# Fitting a helical binder to phosphopantetheine adenylyltransferase

A binder for this site on Mesoplasma phosphopantetheine adenylyltransferase faces mixed chemistry. Leucines and tyrosines lie among acidic side chains, beside a pocket lined with glycines, serines and arginines. Covering that surface means burying nonpolar groups without stranding polar ones.

Target sequence: MKKIMFPGSFDPFHKGHASLVKKALKIFDEVDIVVSRNPDKNYKHTVERRKQMIENYYRNEKRVKVLINENLLTINFAKQNNFNYILRGFRNKQDFEYEVELAKYNNAIDPNIELIYFFTEQQNQNTSSSLLKEIDEYKEKNHYE

Starting minibinder, 80 residues: DDDDEEFMKFLLKMFRMVFGNSDKDEIIKLLEDYLEKTADDPDQRSRIKKLIRIAKNTDDPKAYLKFFAEIMEQAREDFL

Predicted complex (target, then binder):
Amino acid sequence: MKKIMFPGSFDPFHKGHASLVKKALKIFDEVDIVVSRNPDKNYKHTVERRKQMIENYYRNEKRVKVLINENLLTINFAKQNNFNYILRGFRNKQDFEYEVELAKYNNAIDPNIELIYFFTEQQNQNTSSSLLKEIDEYKEKNHYE
Amino acid sequence: DDDDEEFMKFLLKMFRMVFGNSDKDEIIKLLEDYLEKTADDPDQRSRIKKLIRIAKNTDDPKAYLKFFAEIMEQAREDFL
């Protein structure tokens, strides 16, 4: 059984997060959503409320579990809770550059814990419309072929 | 939006310098300069002040690299 942790604030959990969980469940047997509690950060909801909302969303999905991270670095939480895989997303080049630096740090701490990245497209109006149109036209042509 | 993007770029630069074992006094100077001249968001200012305090109170680079990683993770958590 392979499990992966998905850390974040989830304030609130939303469709972008759910999309990443869906992608992870194609590869992993279990996704553990890890809700962070950082005392220096202002949240809209308590960590307990955020956990409850996620559990309700996945009430019919036994492969998803929800945990609370009491102010540990992600890599240290993973070590302490015997996770070998950490799920992360990136939306653009800036996210990716940022994630590379965090990955260097995490690898220096424990090279046996693997960071798994999924690309997730955010809604950025200006650059993707003509590309998406071109892809749609390709799909229609191949549908008839 | 743009202010958050600038802050994230600054954190990335600083993390690279800390991870690369740059001089601690130079790191503190750059943090103080950003705090004085650029940072006007209360959350950004609080995070930078924490970094400065920790850097001044520890001689162990691994210890304050840990706190840099914490700040970077916290800043990243608001995005996917």

All structures and binding effects here were predicted by computation, with no experimental measurements behind them. Mutations were made in the binder, and each trial was compared with the running best, initially the starting design.

## Helices 1 and 4 across the site

Trial 1 combined F to R at position 15, E to V at position 70 and M to Y at position 72. In helix 1, F15 had rested on the target's E101 and Y105. In helix 4, E70 had touched target L73, and M72 target Y98 and L102. Predicted affinity fell sharply, and the binder could not be placed reliably. Charge at 15 or bulk at 72 may have disrupted packing, but the effects were inseparable.

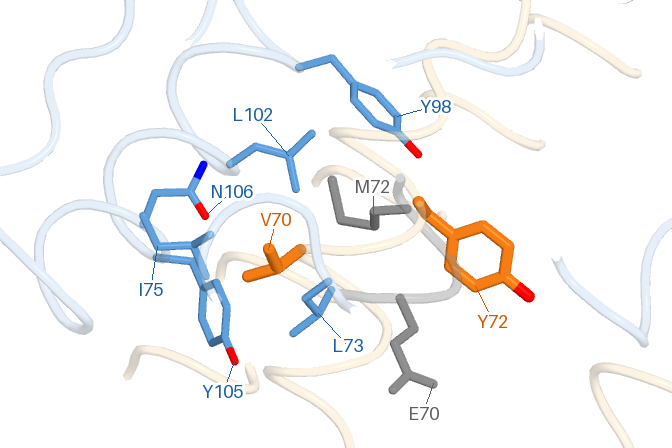
M72Y and E70V laid onto the earlier pose near target L73, Y98 and L102, with old side chains gray, new ones orange and target residues blue. The close-ups each come from a single predicted structure, whose polar contacts are dashed; only those that persist from model to model count as bonds in the text.

Trial 2 changed L to I at position 65, a helix 4 residue lying against target Y105. Predicted affinity held steady. Isoleucine kept the contact, suggesting that either shape could cover the ring.

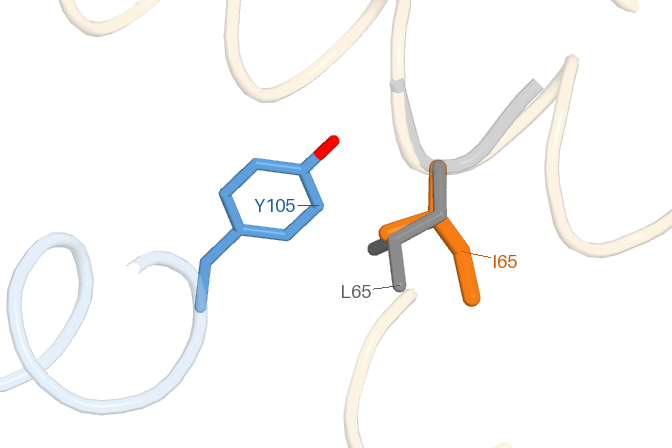
L65I beside target Y105.

Trial 3 altered the end of helix 4: Q to R at position 74, D to P at position 78 and F to L at position 79. Q74 had hydrogen-bonded to target N38, D78 had formed a salt bridge with target K41, and F79 had grazed target R91. Predicted affinity decreased. R74 kept the hydrogen bond and L79 added a backbone bond to R91, but the salt bridge vanished. Proline, which lacks a backbone NH, may also have strained the helix.

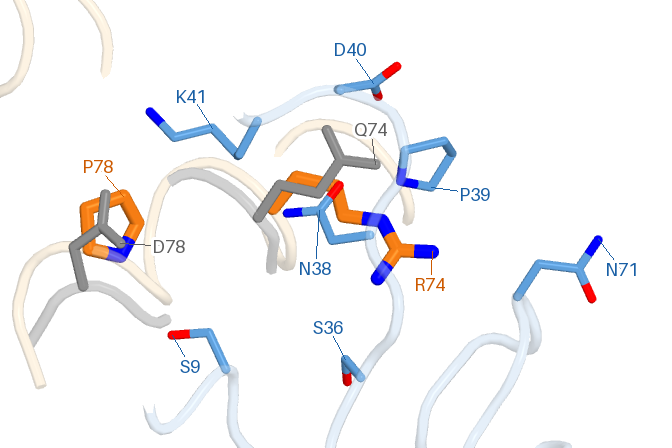
Q74R and D78P near target N38, D40 and K41.

Trial 4 tested Q to A at position 74, the partner of target N38. There was no appreciable change in predicted affinity. Alanine only brushed target N38 and K41, so the hydrogen bond apparently contributed little.

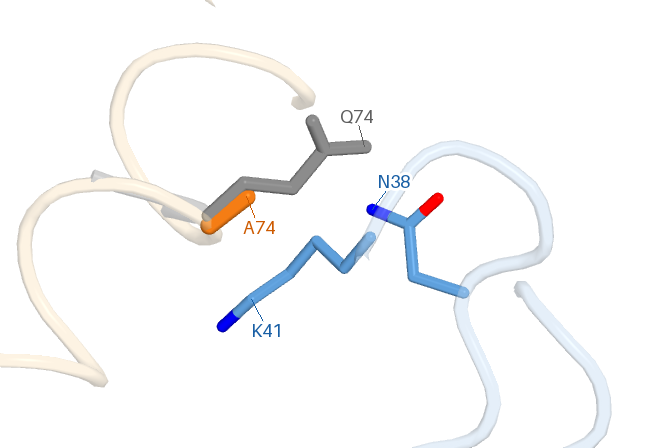
Q74A with target N38 and K41.

Trial 5 brought together R to I at position 16, Q to L at position 74 and L to G at position 80. R16, in helix 1, had formed a salt bridge with target E101, Q74 had bonded to target N38, and the terminal L80 had leaned on target H17 and L20. The result was lower predicted affinity. I16 and L74 still touched their partners but lost the polar bonds, while G80 scarcely reached target H14. Any of these losses could have mattered.

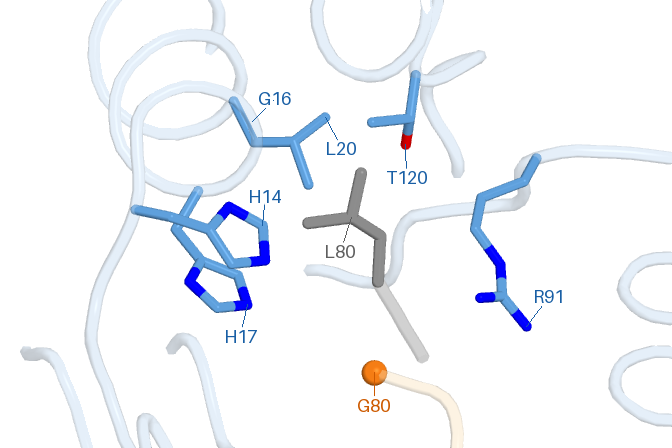
L80G near target H14, H17 and L20.

## Around target L73 and the pocket

Trial 6 changed E to L at position 70, which lay against target L73. Predicted affinity increased, and this became the running best. Leucine kept the contact, while hydrogen bonds appeared from binder Q74 to target N71 and from binder D78 to target S9. A leucine probably suited its nonpolar neighbor better than a carboxylate, which is costly to strip of water.

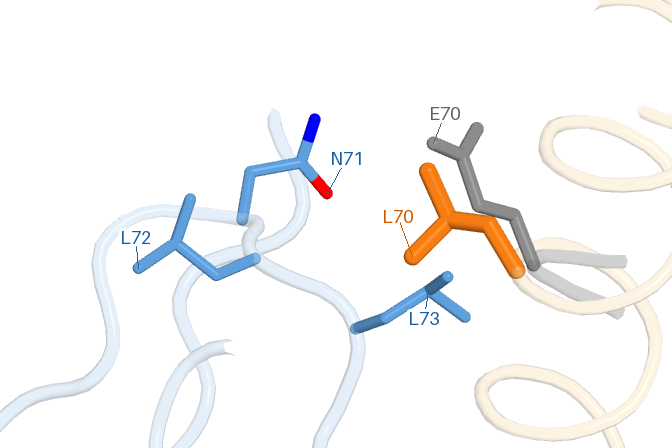
E70L beside target N71, L72 and L73.

Trial 7 paired L to Q at position 11 with L to I at position 70. L11, in helix 1, had skimmed target Y98, and L70 had covered target L73. A large drop in predicted affinity followed. Q11 hydrogen-bonded to Y98 and I70 still met L73, but the bonds gained in trial 6 disappeared. Glutamine may have weakened the binder's own packing, or isoleucine's branching may have fitted the helix poorly.

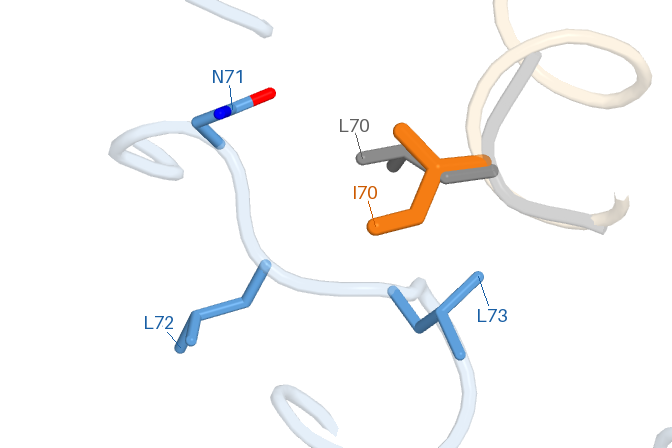
L70I beside target N71, L72 and L73.

Trial 8 made R to I at position 76 and E to L at position 77, both in helix 4. R76 had formed salt bridges with target D95 and E99 and bonded to the G89 backbone, while sitting near the like-charged R88 and R91. E77 had touched target G8 and bonded to S36. Predicted affinity stayed about level. I76 settled against target Y98 and L102, and L77 against P7 and G8. Nonpolar packing and relief of repulsion may have offset the lost polar bonds.

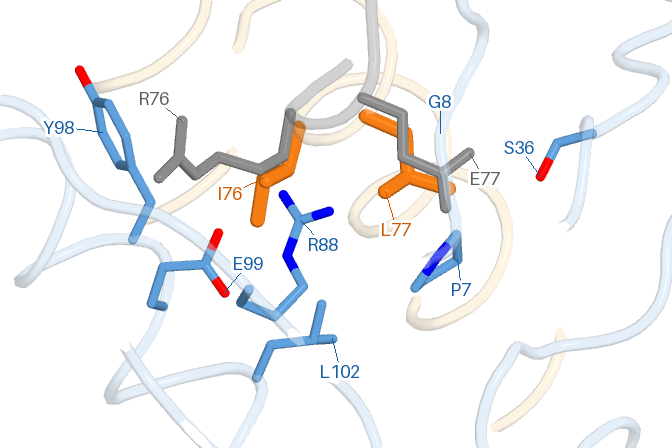
R76I and E77L among target P7, G8, Y98 and L102.

## Along the target's Y98 and E101 helix

Trial 9 reversed a charge with R to E at position 16, the salt-bridge partner of target E101. Predicted affinity went down. The new glutamate remained close to E101, probably turning attraction into repulsion.

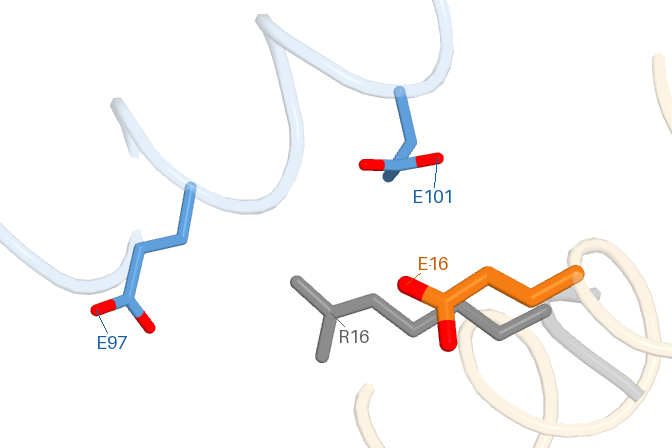
R16E facing target E97 and E101.

Trial 10 combined L to Y at position 11 with R to H at position 47, in helix 3. L11 had only grazed target Y98, and R47 target N38 and K41. This pair reduced predicted affinity. Y11 made no closer contact, H47 had no consistent partner, and binder D78 lost its bond to target S9. These marginal contacts did not clearly explain the decline.

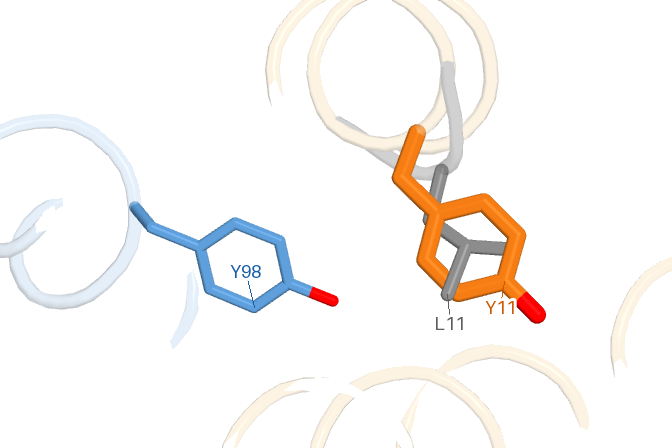
L11Y next to target Y98.

## Around target T74 and L102

Trial 11 made F to Q at position 19, E to Q at position 73 and R to E at position 76. F19, in helix 1, had lightly touched target E101 and Y105. E73, in helix 4, had nestled against target L73 and L102 and hydrogen-bonded to both the backbone and side chain of T74. R76 had paired with target D95 and E99. Predicted affinity plunged, leaving no dependable pose. An acid facing those two acids was one plausible cause.

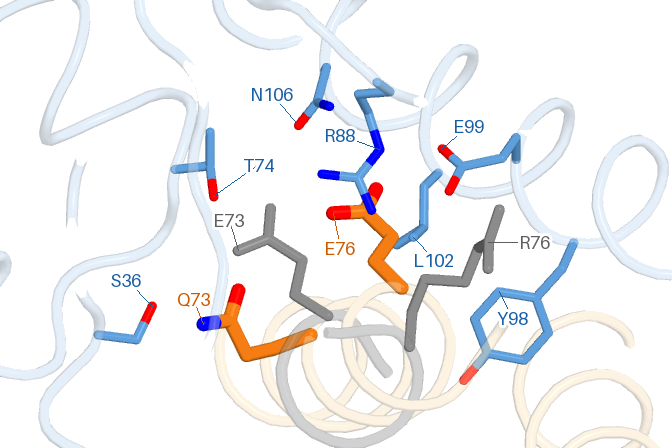
R76E and E73Q laid onto the earlier pose near target T74, R88 and E99.

Trial 12 combined F to R at position 15, R to Y at position 16 and E to I at position 73. The old residues had respectively contacted target Y105, E101 and T74. The loss of predicted affinity was large, and the binding geometry was uncertain. Ring packing, a salt bridge and hydrogen bonding were all put at risk together.

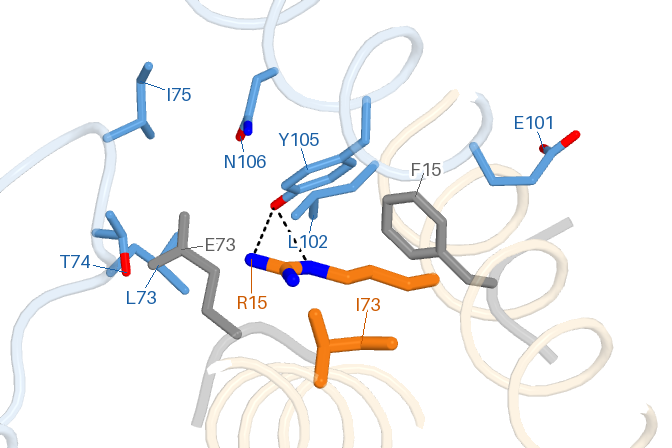
E73I and F15R near target T74, E101 and Y105.

Trial 13 paired R to S at position 16 with E to L at position 73, replacing the partners of target E101 and T74. Predicted affinity again decreased steeply, with no trustworthy placement. Leucine could not accept hydrogen bonds from T74, and serine offered E101 no countercharge.

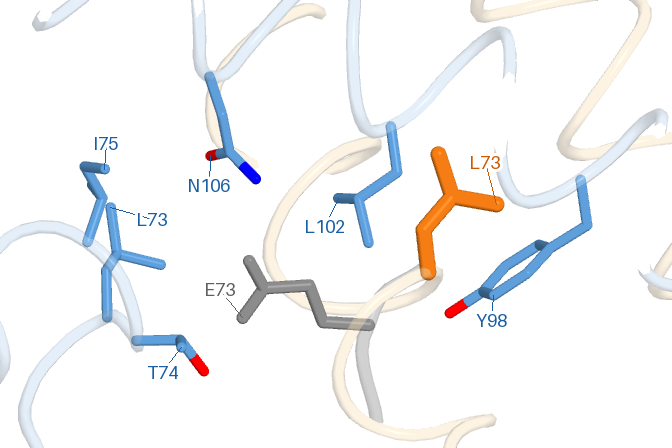
E73L near target L73, T74 and L102.

Trial 14 shortened two side chains, with E to N at position 73 and E to S at position 77. They had bonded to target T74 and S36, respectively. The variant had far lower predicted affinity and no settled pose. Trials 11 through 14 all replaced E73, suggesting that its reach and charge mattered, although none changed it alone.

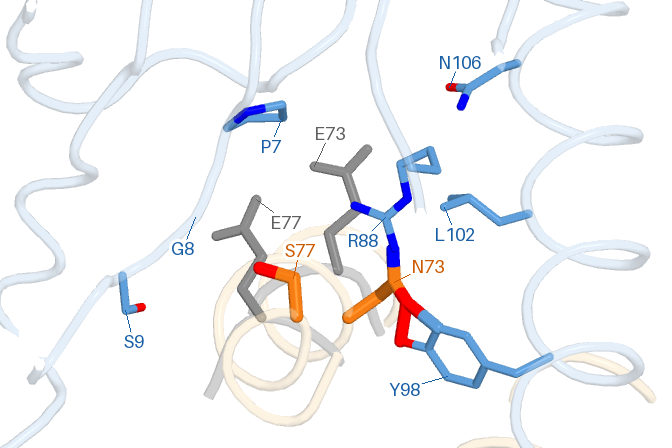
E73N and E77S near target G8, S9 and L102.

## The pocket and its surroundings

Trial 15 made R to Q at position 47 and E to F at position 77. R47 had brushed target N38 and K41, while E77 had touched target G8 and bonded to S36. Predicted affinity rose, and both mutations entered the running best. Q47 remained peripheral, whereas F77 packed against target P7, G8, S9, S36 and R88. The ring probably filled space left by these mostly small residues, though its effect was not isolated. The hydrogen bonds from trial 6 disappeared here too, so they were apparently dispensable.

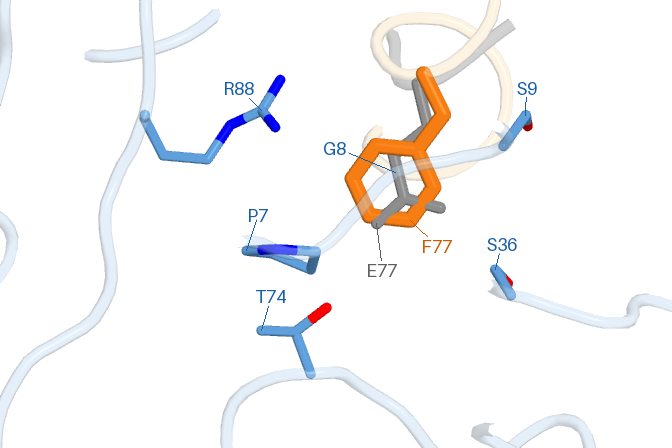
E77F among target P7, G8, S9, S36 and R88.

Trial 16 combined L to H at position 12, R to K at position 16 and T to S at position 58. L12, in helix 1, had lain against target E97, Y98 and E101. R16 had paired with E101, and the loop residue T58 had no regular target contact. Predicted affinity improved, and all three were carried forward. H12 kept the same neighbors, K16 touched E101 without a salt bridge, and S58 stayed clear of the target. Binder A69 gained contact with target L73. Histidine may have suited its partly acidic surroundings, but the contacts offered no clear explanation.

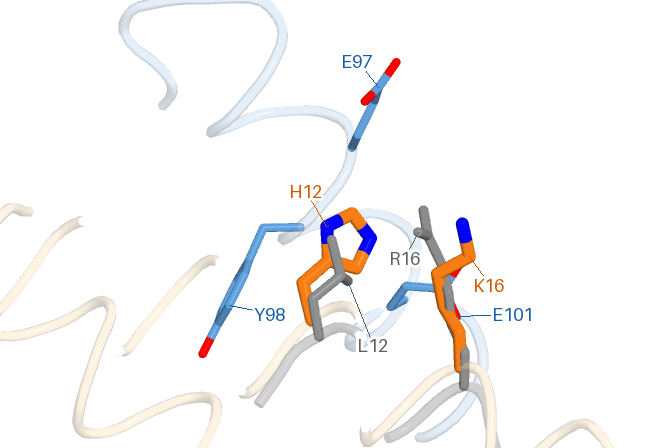
L12H and R16K facing target E97, Y98 and E101.

Trial 17 changed L to Q at position 80. In the running best, this leucine sat against target G89, F90, R91 and T120, with a backbone hydrogen bond to H17. Predicted affinity declined. Q80 made backbone bonds to target H14 and H17 but lost the packing, suggesting that nonpolar bulk was worth more here.

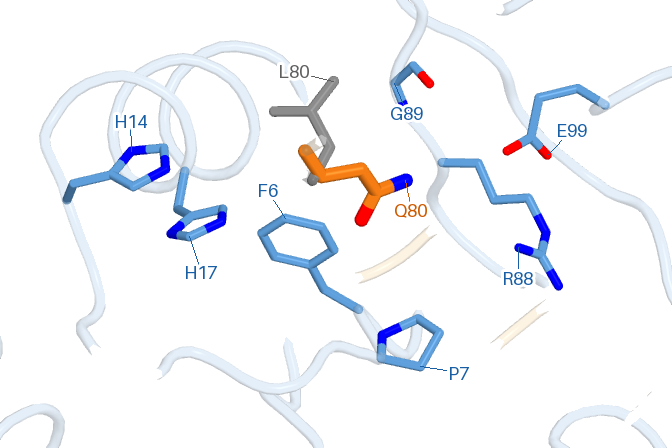
L80Q near target H14, H17 and G89.

## What the site asks of a binder

The overall best came from trial 16 and carried H12, K16, Q47, S58, L70 and F77. Its interface was confidently modelled, and its predicted affinity was far above that of the start.

Final sequence: DDDDEEFMKFLHKMFKMVFGNSDKDEIIKLLEDYLEKTADDPDQRSQIKKLIRIAKNSDDPKAYLKFFALIMEQARFDFL

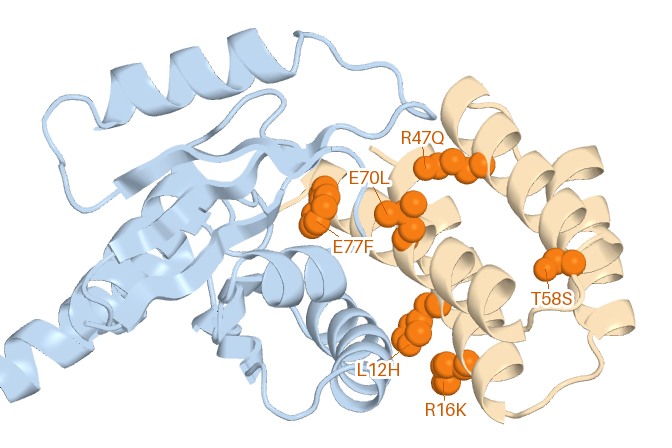
The final complex, with the target pale blue, the binder pale orange and side chains differing from the start as orange spheres.

The predictions favored a mostly nonpolar helix 4 face: leucine at 70 against target L73, leucine or isoleucine at 65 against Y105, and leucine at 80 near F90. On evidence from combined mutations only, they also favored phenylalanine at 77 in the P7 and G8 pocket, and keeping binder F15 and M72 against the target's tyrosines.

Among polar residues, binder E73 looked the most important to keep, for its bonds to target T74. Position 16 fared best with lysine or arginine facing target E101, while position 74 tolerated alanine. The predictions argued against an acid at 16 and glutamine at 80 and, less directly, against an acid at 76, proline at 78 and glycine at 80.